# Remodelling a nanobody interface on a glutathione S-transferase

## The chemical problem

The target is a glutathione S-transferase from *Clytia hemisphaerica*, possibly a single domain of the full protein. Enzymes of this family typically couple glutathione to reactive small molecules.

Target sequence: MAPKYVHHYLDASARGDPIRIVFYAAGVEFEEKLYTFACMPKIKADEKTFPLGQVPALQIDGESYVQSHAILRYLGNEFNLYGMCNKQKLVIDEILYTLLDLEDQSFPTFFFTPKCQKDEKLKKLHDYAVRAYKMFEGILQKNNKGKEYFVGNKLSIADLHLVISLETLKLRLH

The binder is a nanobody, a single antibody domain that meets its target mainly through three loops, CDR1 to CDR3.

Starting nanobody sequence: QVQLVESGGGLVQAGGSLRLSCAASGSSGRILVMGWYRQAPGKQRELVAAILLGRFLRYADSVKGRFTLSRDNAKNTVYLQMNSLKPEDTAVYYCNVLLRRPYWGQGTQVTVSS

Structure prediction before any mutation:
């Protein structure tokens, strides 16, 4: 019997989009519960659904799991979107955690940085992003001369997340 | 607020072809998926073909080699070329567009007679 999936996230793209698209890539049904920012007190109060008072949370047969990239790696493995061997999983993880670093720098820079510090932090974010995407391009070129997938010969969570993150970063950096 | 305009369904003999189209308008965010699902009477809705992030094509096994999904990015329109149609392809075909939430077309009937 297939598990029942309930994805809890804000009515926003952000870290929700990679999780959403993994279900579509696998053709696996899921329910999504969307929250407004005004719901944050309710989210923080519901420790069973939201152990860290944060989104995303993924319920699998009623049990909640948290951390967006832990959720992605779990789904990637369940849906055969996580490489064919340990070395391929290593490269996928390398991409995912570099993207997490970018997201962790991006969000505070755009939303919590005082104006007087913003230019310096944007420069640092841009420099890291340039370095990261140079590394990603090298990975792609090494794999099938960049023709289809970043890792192996099939779609993975690295391909899905990287495309989403690139589009998000372009919007924020101009 | 996404509006989906579907066209192209109808009645066709087995072995024939149809082309479905779906134009999406009113979107103001990242379109994650554009594609087609179908539902035959008494069955669950199933994926037929989708393009993910404008790059990654996915097809149900039952239609691979017979159906081709294509996209006109300038018009936010996807096309499903259905060749070598079989009676088993008879269903209501729904356009699907995913942003933060799915949007569905009204559906277009495809009937393949033997």
């Amino acid at each position: 019997m297939a598990p029942k999936y309930v994805h809890h996230y804000l009515d926003a793209s952000a870290r929700g989009d990679p999780i959403r698209i993994v279900f579509y890539a696998a053709g696996v049904e899921f329910e999504e519960k969307l929250y407004t920012f005004a719901c944050m007190p309710k989210i923080k109060a519901d420790e069973k659904t939201f152990p860290l008072g944060q989104v995303p949370a993924l319920q699998i047969d009623g049990e909640s799991y948290v951390q967006s990239h832990a959720i992605l790696r779990y789904l990637g493995n369940e849906f055969n979107l996580y490489g064919m061997c340990n070395k391929q999983k290593l490269v996928i993880d390398e991409i995912l955690y570099t993207l997490l670093d970018l997201e962790d720098q991006s969000f505070p820079t755009f939303f919590f940085t005082p104006k007087c510090q913003k230019d310096e932090k944007l420069k640092k974010l841009h420099d890291y992003a340039v370095r990261a995407y140079k590394m990603f391009e090298g990975i792609l070129q090494k794999n099938n001369k960049g023709k289809e997938y970043f890792v192996g010969n099939k779609l993975s969570i690295a391909d899905l997340h990287l495309v989403i993150s690139l589009e998000t970063l372009k919007l924020r950096l101009h | 607020q996404v509006q989906l305009v579907e066209s192209g369904g109808g009645l066709v003999q087995a072995g024939g072809s149809l082309r479905l189209s779906c134009a999406a308008s009113g979107s103001s965010g990242r379109i994650l998926v554009m594609g087609w699902y179908r539902q035959a009477p008494g069955k669950q809705r199933e994926l037929v073909a989708a393009i993910l992030l404008g790059r990654f094509l996915r097809y149900a096994d039952s239609v691979k080699g017979r159906f081709t999904l294509s996209r006109d990015n300038a018009k936010n329109t996807v096309y499903l070329q259905m060749n070598s149609l079989k009676p088993e392809d008879t269903a209501v075909y729904y356009c699907n567009v995913l942003l933060r939430r799915p949007y569905w077309g009204q559906g277009t009937q495809v009937t393949v007679s033997s």

Residues are numbered sequentially along each chain as shown, not by an antibody scheme. Every structure and every outcome described here is computed; none is measured.

The site poses a mixed problem. Target helices present a greasy surface, with Ile21, Leu160, Val163 and Ile164, beside the aromatic, hydroxyl-bearing Tyr24. Around it lie charges of both signs: Asp11, Asp17, Glu29 and Glu32 are acidic, while Arg20 is basic. A binder must bury oily side chains without stranding polar groups or setting like charges together.

In the starting model, binder Leu52, Leu53 and Phe56 in CDR2 cover the greasy surface. Binder Arg30 in CDR1 pairs with target Asp17, and Arg100 and Arg101 in CDR3 both pair with target Asp11. Each design below is compared with the reference, the best design so far, which at first is the starting nanobody.

## L99P

Leu99 lies in CDR3, where it makes only marginal contact with target Arg20. The mutation exchanges a flexible aliphatic side chain for a rigid ring. Our calculations indicate that L99P is roughly neutral toward complex formation with the target. Pro99 has no lasting contact in the model. Little was at stake in the leucine's side chain, which probably explains the small effect. The reference is unchanged.

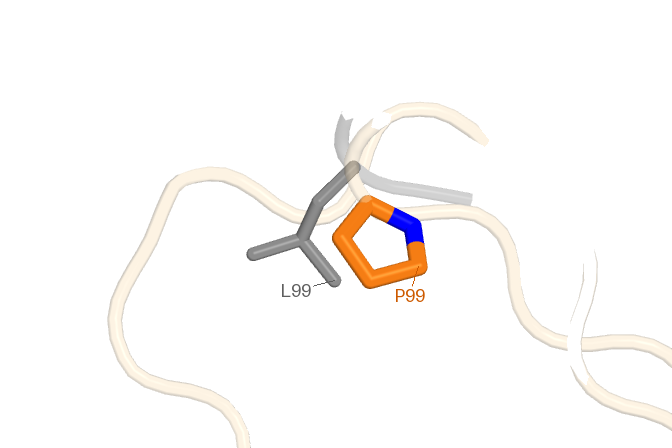
Close-up of L99P, with the old side chain in gray and the new one in orange; no target residue is close enough to be drawn. Only one of the repeated predictions is pictured each time, with dashes for its possible hydrogen bonds; only those that persist from model to model count as bonds in the text.

## R58Y

Arg58, at the end of CDR2, hydrogen-bonds through its side chain to the backbone of target Ala25 and rests against Leu155. R58Y vs. the reference: predicted to be about equivalent. Tyr58 gives up both contacts and settles against target Ala26 and Gly27, while binder Tyr37, Leu47 and Leu52 gain contact with Tyr24. An aromatic ring can probably replace the arginine's polar contact with surface contact of similar worth. The starting nanobody remains the reference.

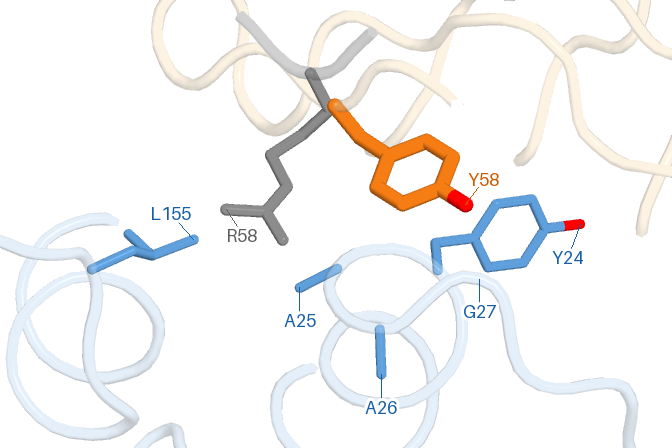
Close-up of R58Y, with target residues Tyr24, Ala25, Ala26, Gly27 and Leu155.

## L99A

This design returns to CDR3 position 99, where leucine has only its marginal contact with target Arg20, and trims the side chain to a methyl group. L99A probably improves binding. In the model, the backbone of Ala99 forms a hydrogen bond to target Tyr24, which neither leucine nor proline forms here. The smaller side chain may let the loop sit closer, though this is an inference. L99A is carried forward in the new reference.

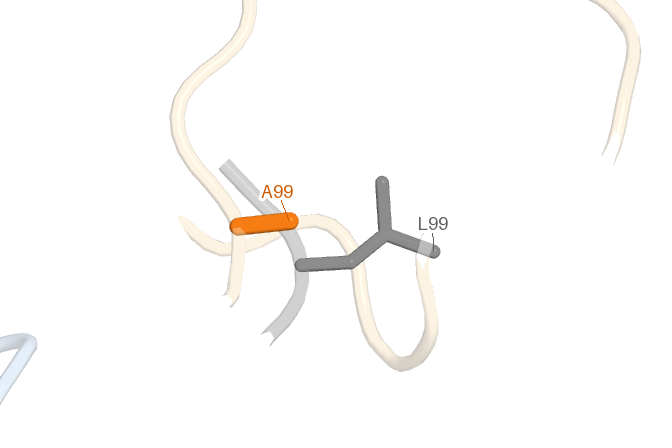
Close-up of L99A; no target residue is close enough to be drawn.

## F56Y

Phe56 in CDR2 lies against target Leu155, Asp159, Leu160 and Val163. The mutation adds a hydroxyl to the same aromatic ring. With F56Y in place, predicted binding stays about level. Tyr56 keeps Leu155, Leu160 and Val163, and exchanges Asp159 for Tyr149. The ring, common to both residues, probably does most of the work, and the hydroxyl finds no hydrogen bond in the model. The L99A design remains the reference.

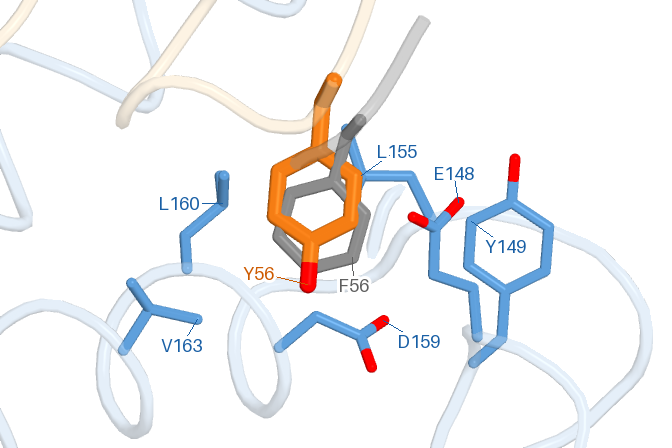
Close-up of F56Y, with target residues Glu148, Tyr149, Leu155, Asp159, Leu160 and Val163.

## P102R

Pro102, late in CDR3, has no lasting contact with the target. The mutation puts a long, positively charged side chain in its place. Bottom line on P102R: improved binding is predicted. Arg102 forms a salt bridge with target Glu29, hydrogen-bonds to Tyr24 and to the backbone of Phe30, and lies against Phe30. Binder Asn96 also gains a hydrogen bond to Tyr24. The likely reason is charge: a basic group now meets an acidic one that had no partner. The reference becomes L99A + P102R.

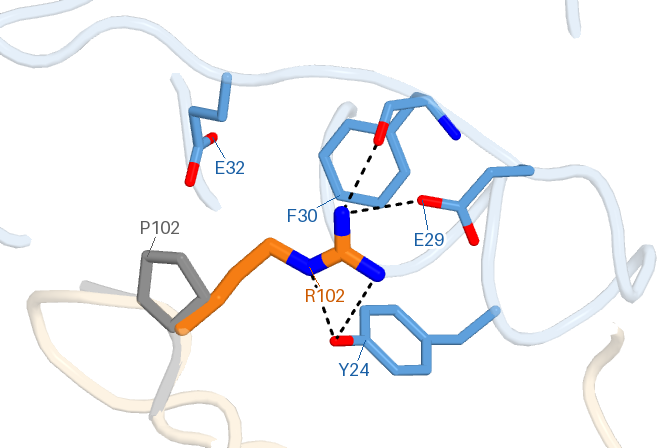
Close-up of P102R, with the old binder laid onto the new pose and target residues Tyr24, Glu29, Phe30 and Glu32.

## R58Q + R102E

Two binder arginines change together. Arg58 hydrogen-bonds to the backbone of target Ala25 and touches Ala25 and Leu155; Arg102 holds Glu29, Tyr24 and Phe30. Our calculations indicate that R58Q + R102E strongly disfavors complex formation with the target. Gln58 keeps only its packing against Ala25. Glu102 keeps a hydrogen bond to Tyr24 but loses Glu29 and Phe30. An acid near an acid should repel, a plausible cause, but the pair does not show how the harm divides. The reference stays at L99A + P102R.

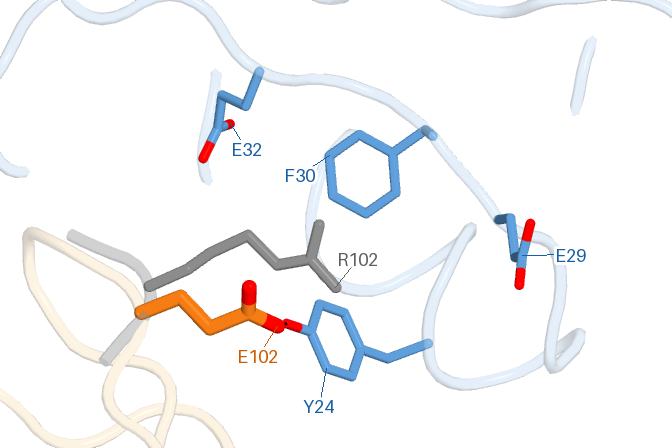
Close-up of R102E, with target residues Tyr24, Glu29, Phe30 and Glu32.

## L53F

Leu53 in CDR2 sits among target Ile21, Leu160, Val163 and Ile164. The mutation replaces it with a larger, aromatic, still nonpolar side chain. L53F vs. the reference: predicted to be about equivalent. Phe53 touches the same four residues, but neighboring binder residues lose some contacts: Leu52 with Tyr24, Arg55 with Val163, and Phe56 with Leu160. Retained greasy contact probably offsets these losses. The reference is unchanged.

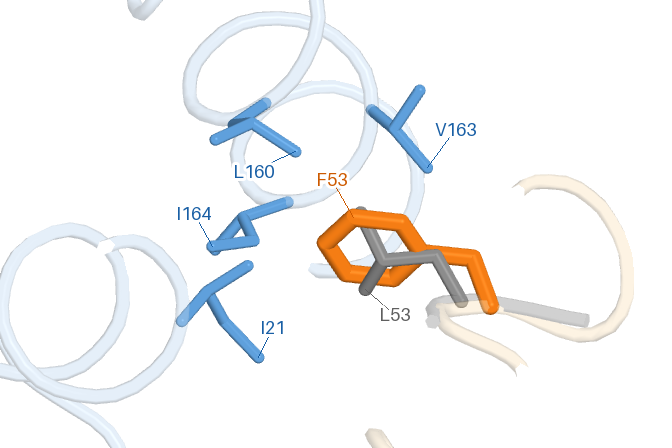
Close-up of L53F, with target residues Ile21, Leu160, Val163 and Ile164.

## N96R

Asn96, at the start of CDR3, hydrogen-bonds to target Tyr24 and lies against its ring. The mutation substitutes a longer, charged side chain. N96R probably impairs binding. Arg96 retains both contacts with Tyr24, yet binder Arg102 loses its hydrogen bond to that residue and Leu47 loses its packing there. A second positive charge competing for the same tyrosine may disturb Arg102. The reference remains L99A + P102R.

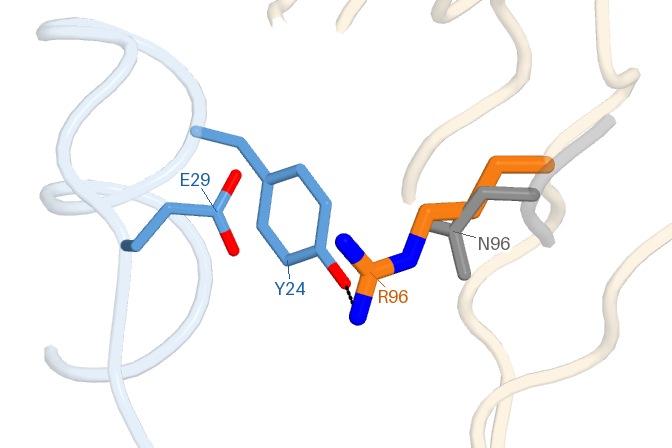
Close-up of N96R, with target residues Tyr24 and Glu29.

## L32F

Leu32 in CDR1 covers target Asp17 and Ile21. The mutation introduces a bulkier aromatic ring. With L32F in place, predicted binding falls. Phe32 touches the same two residues, but binder Leu47 loses Tyr24 and Arg100 loses its hydrogen bond to the backbone of Asp11. The extra bulk may shift the loops slightly, though gains by Arg30 and Phe56 elsewhere leave the contacts an incomplete explanation. The reference is unchanged.

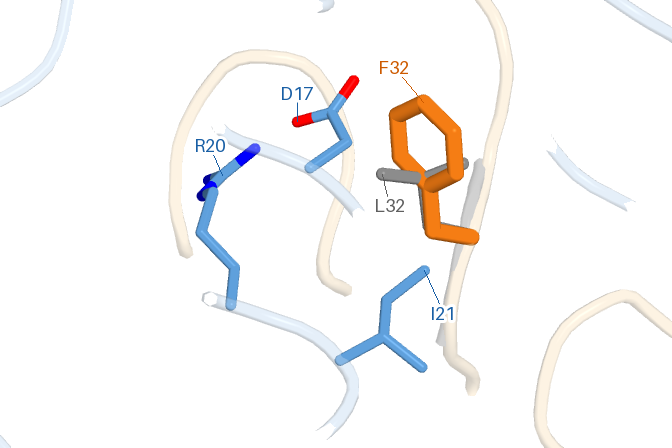
Close-up of L32F, with target residues Asp17, Arg20 and Ile21.

## N96G

Here the same CDR3 asparagine, with its hydrogen bond to and packing against target Tyr24, loses its side chain altogether. Bottom line on N96G: poorer binding is predicted. Gly96 makes no lasting contact with the target. Arg102 gains packing against Tyr24, but Leu47 loses its contact there and Leu52 loses Ile21. Glycine has no side chain with which to replace the asparagine's contacts, which probably accounts for the decline. The reference stays in place.

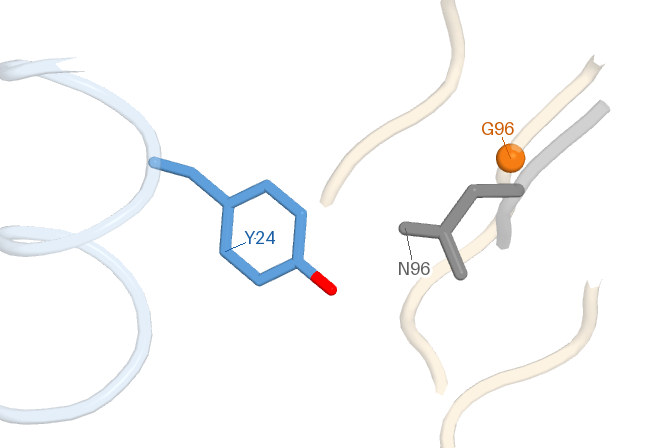
Close-up of N96G, with target residue Tyr24.

## R100S + R101M

Two adjacent CDR3 arginines change together. Both form salt bridges with target Asp11. Arg100 also hydrogen-bonds to the Asp11 backbone and, through its own backbone, to Arg20, while Arg101 lies against Leu34. Our calculations indicate that R100S + R101M favors complex formation with the target. Ser100 keeps the backbone hydrogen bond to Arg20, and Met101 only grazes Arg20 and Leu34. The contacts alone do not explain a gain that costs two salt bridges; relief of repulsion from target Arg20 is one possibility. The pair cannot be separated, and the reference becomes L99A + P102R + R100S + R101M.

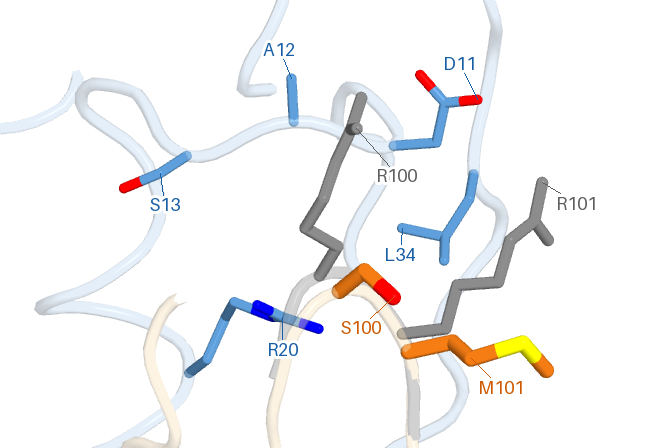
Close-up of R100S + R101M, with target residues Asp11, Ala12, Ser13, Arg20 and Leu34.

## L32H + L52W

Leu32 in CDR1 covers target Asp17 and Ile21, while Leu52 in CDR2 covers Ile21 and Ala25. One becomes a polar ring and the other a much larger aromatic. L32H + L52W vs. the reference: predicted to be far weaker. The model settles on no trustworthy placement, so new contacts cannot be read. A polar group and added bulk at a compact greasy surface are both plausible causes, and nothing here separates them. The reference is unchanged.

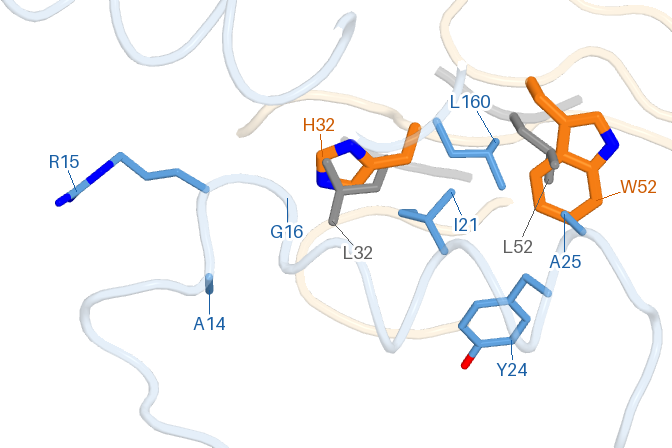
Close-up of L52W and L32H, with target residues Ala14, Arg15, Gly16, Ile21, Tyr24, Ala25 and Leu160.

## L98Y

Leu98 in CDR3 lies against target Arg20 and Tyr24. The mutation brings in a larger ring with a hydroxyl. L98Y probably impairs binding severely. Tyr98 in fact gains contacts, including hydrogen bonds to Arg20 and Glu32, but Ala99 loses its backbone hydrogen bond to Arg20 and Leu47 loses Tyr24. The larger side chain may displace the loop, at a cost its new polar contacts do not repay. The reference stays as it was.

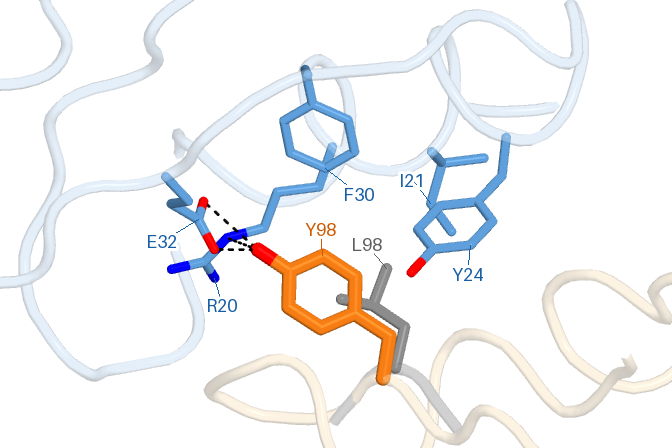
Close-up of L98Y, with target residues Arg20, Ile21, Tyr24, Phe30 and Glu32.

## L53F in the current reference

The leucine-to-phenylalanine change at CDR2 position 53 now appears alongside Ser100 and Met101. Leu53 still touches target Ile21, Leu160, Val163 and Ile164. With L53F in place, predicted binding falls. Phe53 again reaches all four residues, and the only recorded loss is Phe56's contact with Leu160. That loss also occurred in the earlier, neutral test, so the contacts do not explain the different result. The reference keeps Leu53.

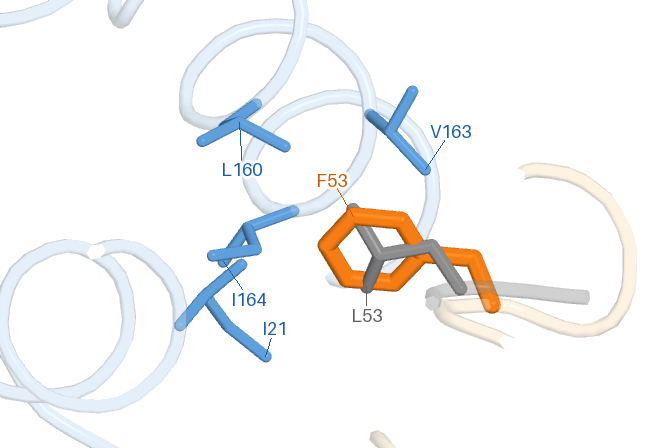
Close-up of L53F in the current reference, with target residues Ile21, Leu160, Val163 and Ile164.

## V33Y + F56S

Val33 in CDR1 lies against target Tyr24, and Phe56 in CDR2 against Leu155, Leu160 and Val163. The first becomes a large aromatic, the second a small polar residue. Bottom line on V33Y + F56S: much poorer binding is predicted. Again the model gives no reliable placement. Serine cannot cover the greasy surface that phenylalanine covers, a likely contributor, but the part played by V33Y remains unknown. The reference is unchanged.

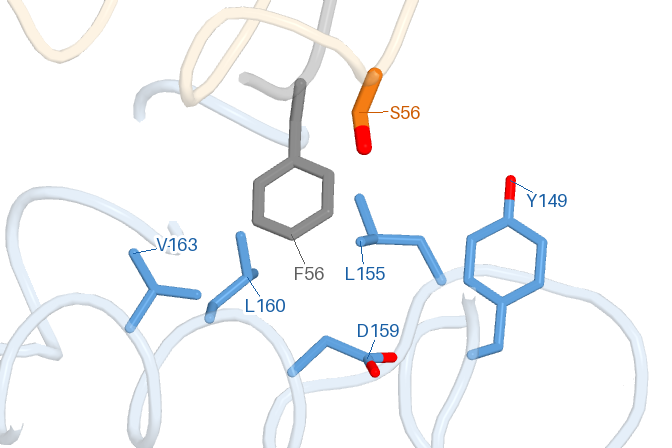
Close-up of F56S, with target residues Tyr149, Leu155, Asp159, Leu160 and Val163.

## N96F

Asn96 once more starts from its hydrogen bond to target Tyr24 and its packing there. The mutation supplies a nonpolar aromatic ring. Our calculations indicate that N96F disfavors complex formation with the target. Phe96 still lies against Tyr24, and Met101 gains Leu34, but the hydrogen bond disappears and Leu47 loses Tyr24. Phenylalanine's side chain cannot make that polar contact, the probable reason for the decline. The reference stands.

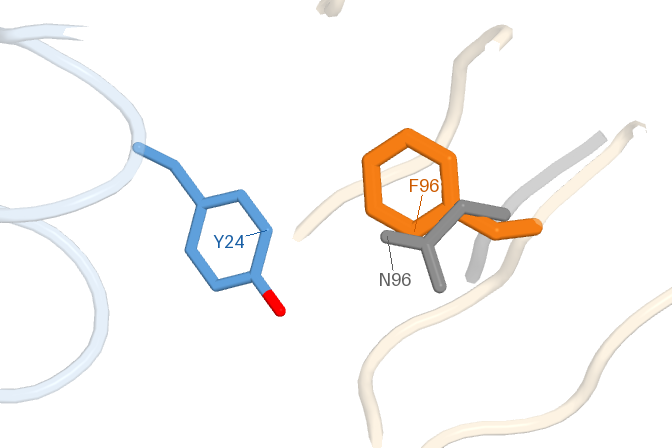
Close-up of N96F, with target residue Tyr24.

## The final design

The best design overall is L99A + P102R + R100S + R101M, predicted to bind far better than the starting nanobody.

Final nanobody sequence: QVQLVESGGGLVQAGGSLRLSCAASGSSGRILVMGWYRQAPGKQRELVAAILLGRFLRYADSVKGRFTLSRDNAKNTVYLQMNSLKPEDTAVYYCNVLASMRYWGQGTQVTVSS

Its modelled interface is confident. Binder Arg30 pairs with target Asp17 and Arg102 with Glu29, while the backbones of Ala99 and Ser100 both hydrogen-bond to Arg20. Whether it binds in reality is unknown.

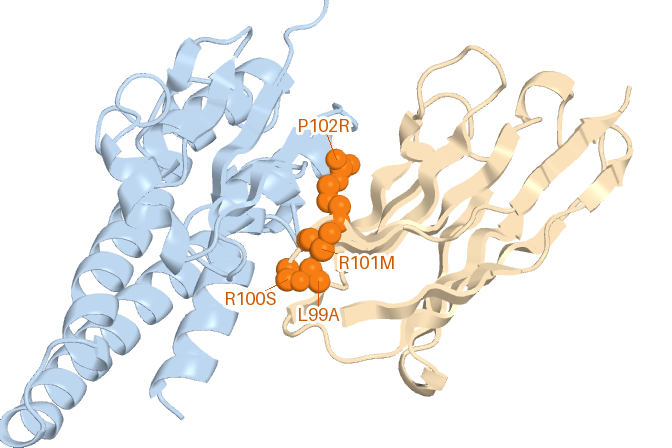
The whole final complex, with the target in pale blue, the binder in pale orange, and the side chains that differ from the start as orange spheres.

## What this target wants from a binder

The predictions favor a compact, greasy center with a few well-placed polar contacts. Around target Ile21, Leu160, Val163 and Ile164, Leu53 is the safest choice, since phenylalanine is neutral in one reference and worse in another. Leucine is also preferred at position 32 over phenylalanine, and at 98 over tyrosine. Position 56 accepts phenylalanine or tyrosine; the failure of serine there came alongside another change.

Near target Tyr24, position 96 calls for a side chain that both hydrogen-bonds and packs without adding charge: asparagine outperforms arginine, glycine and phenylalanine. Position 102 favors arginine, which answers Glu29. Glutamate there is best avoided, although its one test also altered Arg58. Position 58 itself tolerates tyrosine.

In CDR3, alanine at 99 is predicted to be better than leucine, with proline no better than leucine. Serine and methionine at 100 and 101 outperform two arginines as a pair, so salt bridges to Asp11 appear dispensable. Arg30, which pairs with Asp17, was never varied, and its importance is inferred from its contacts alone. The broader lesson is that gaining contacts does not guarantee stronger predicted binding: L98Y adds hydrogen bonds and fares far worse.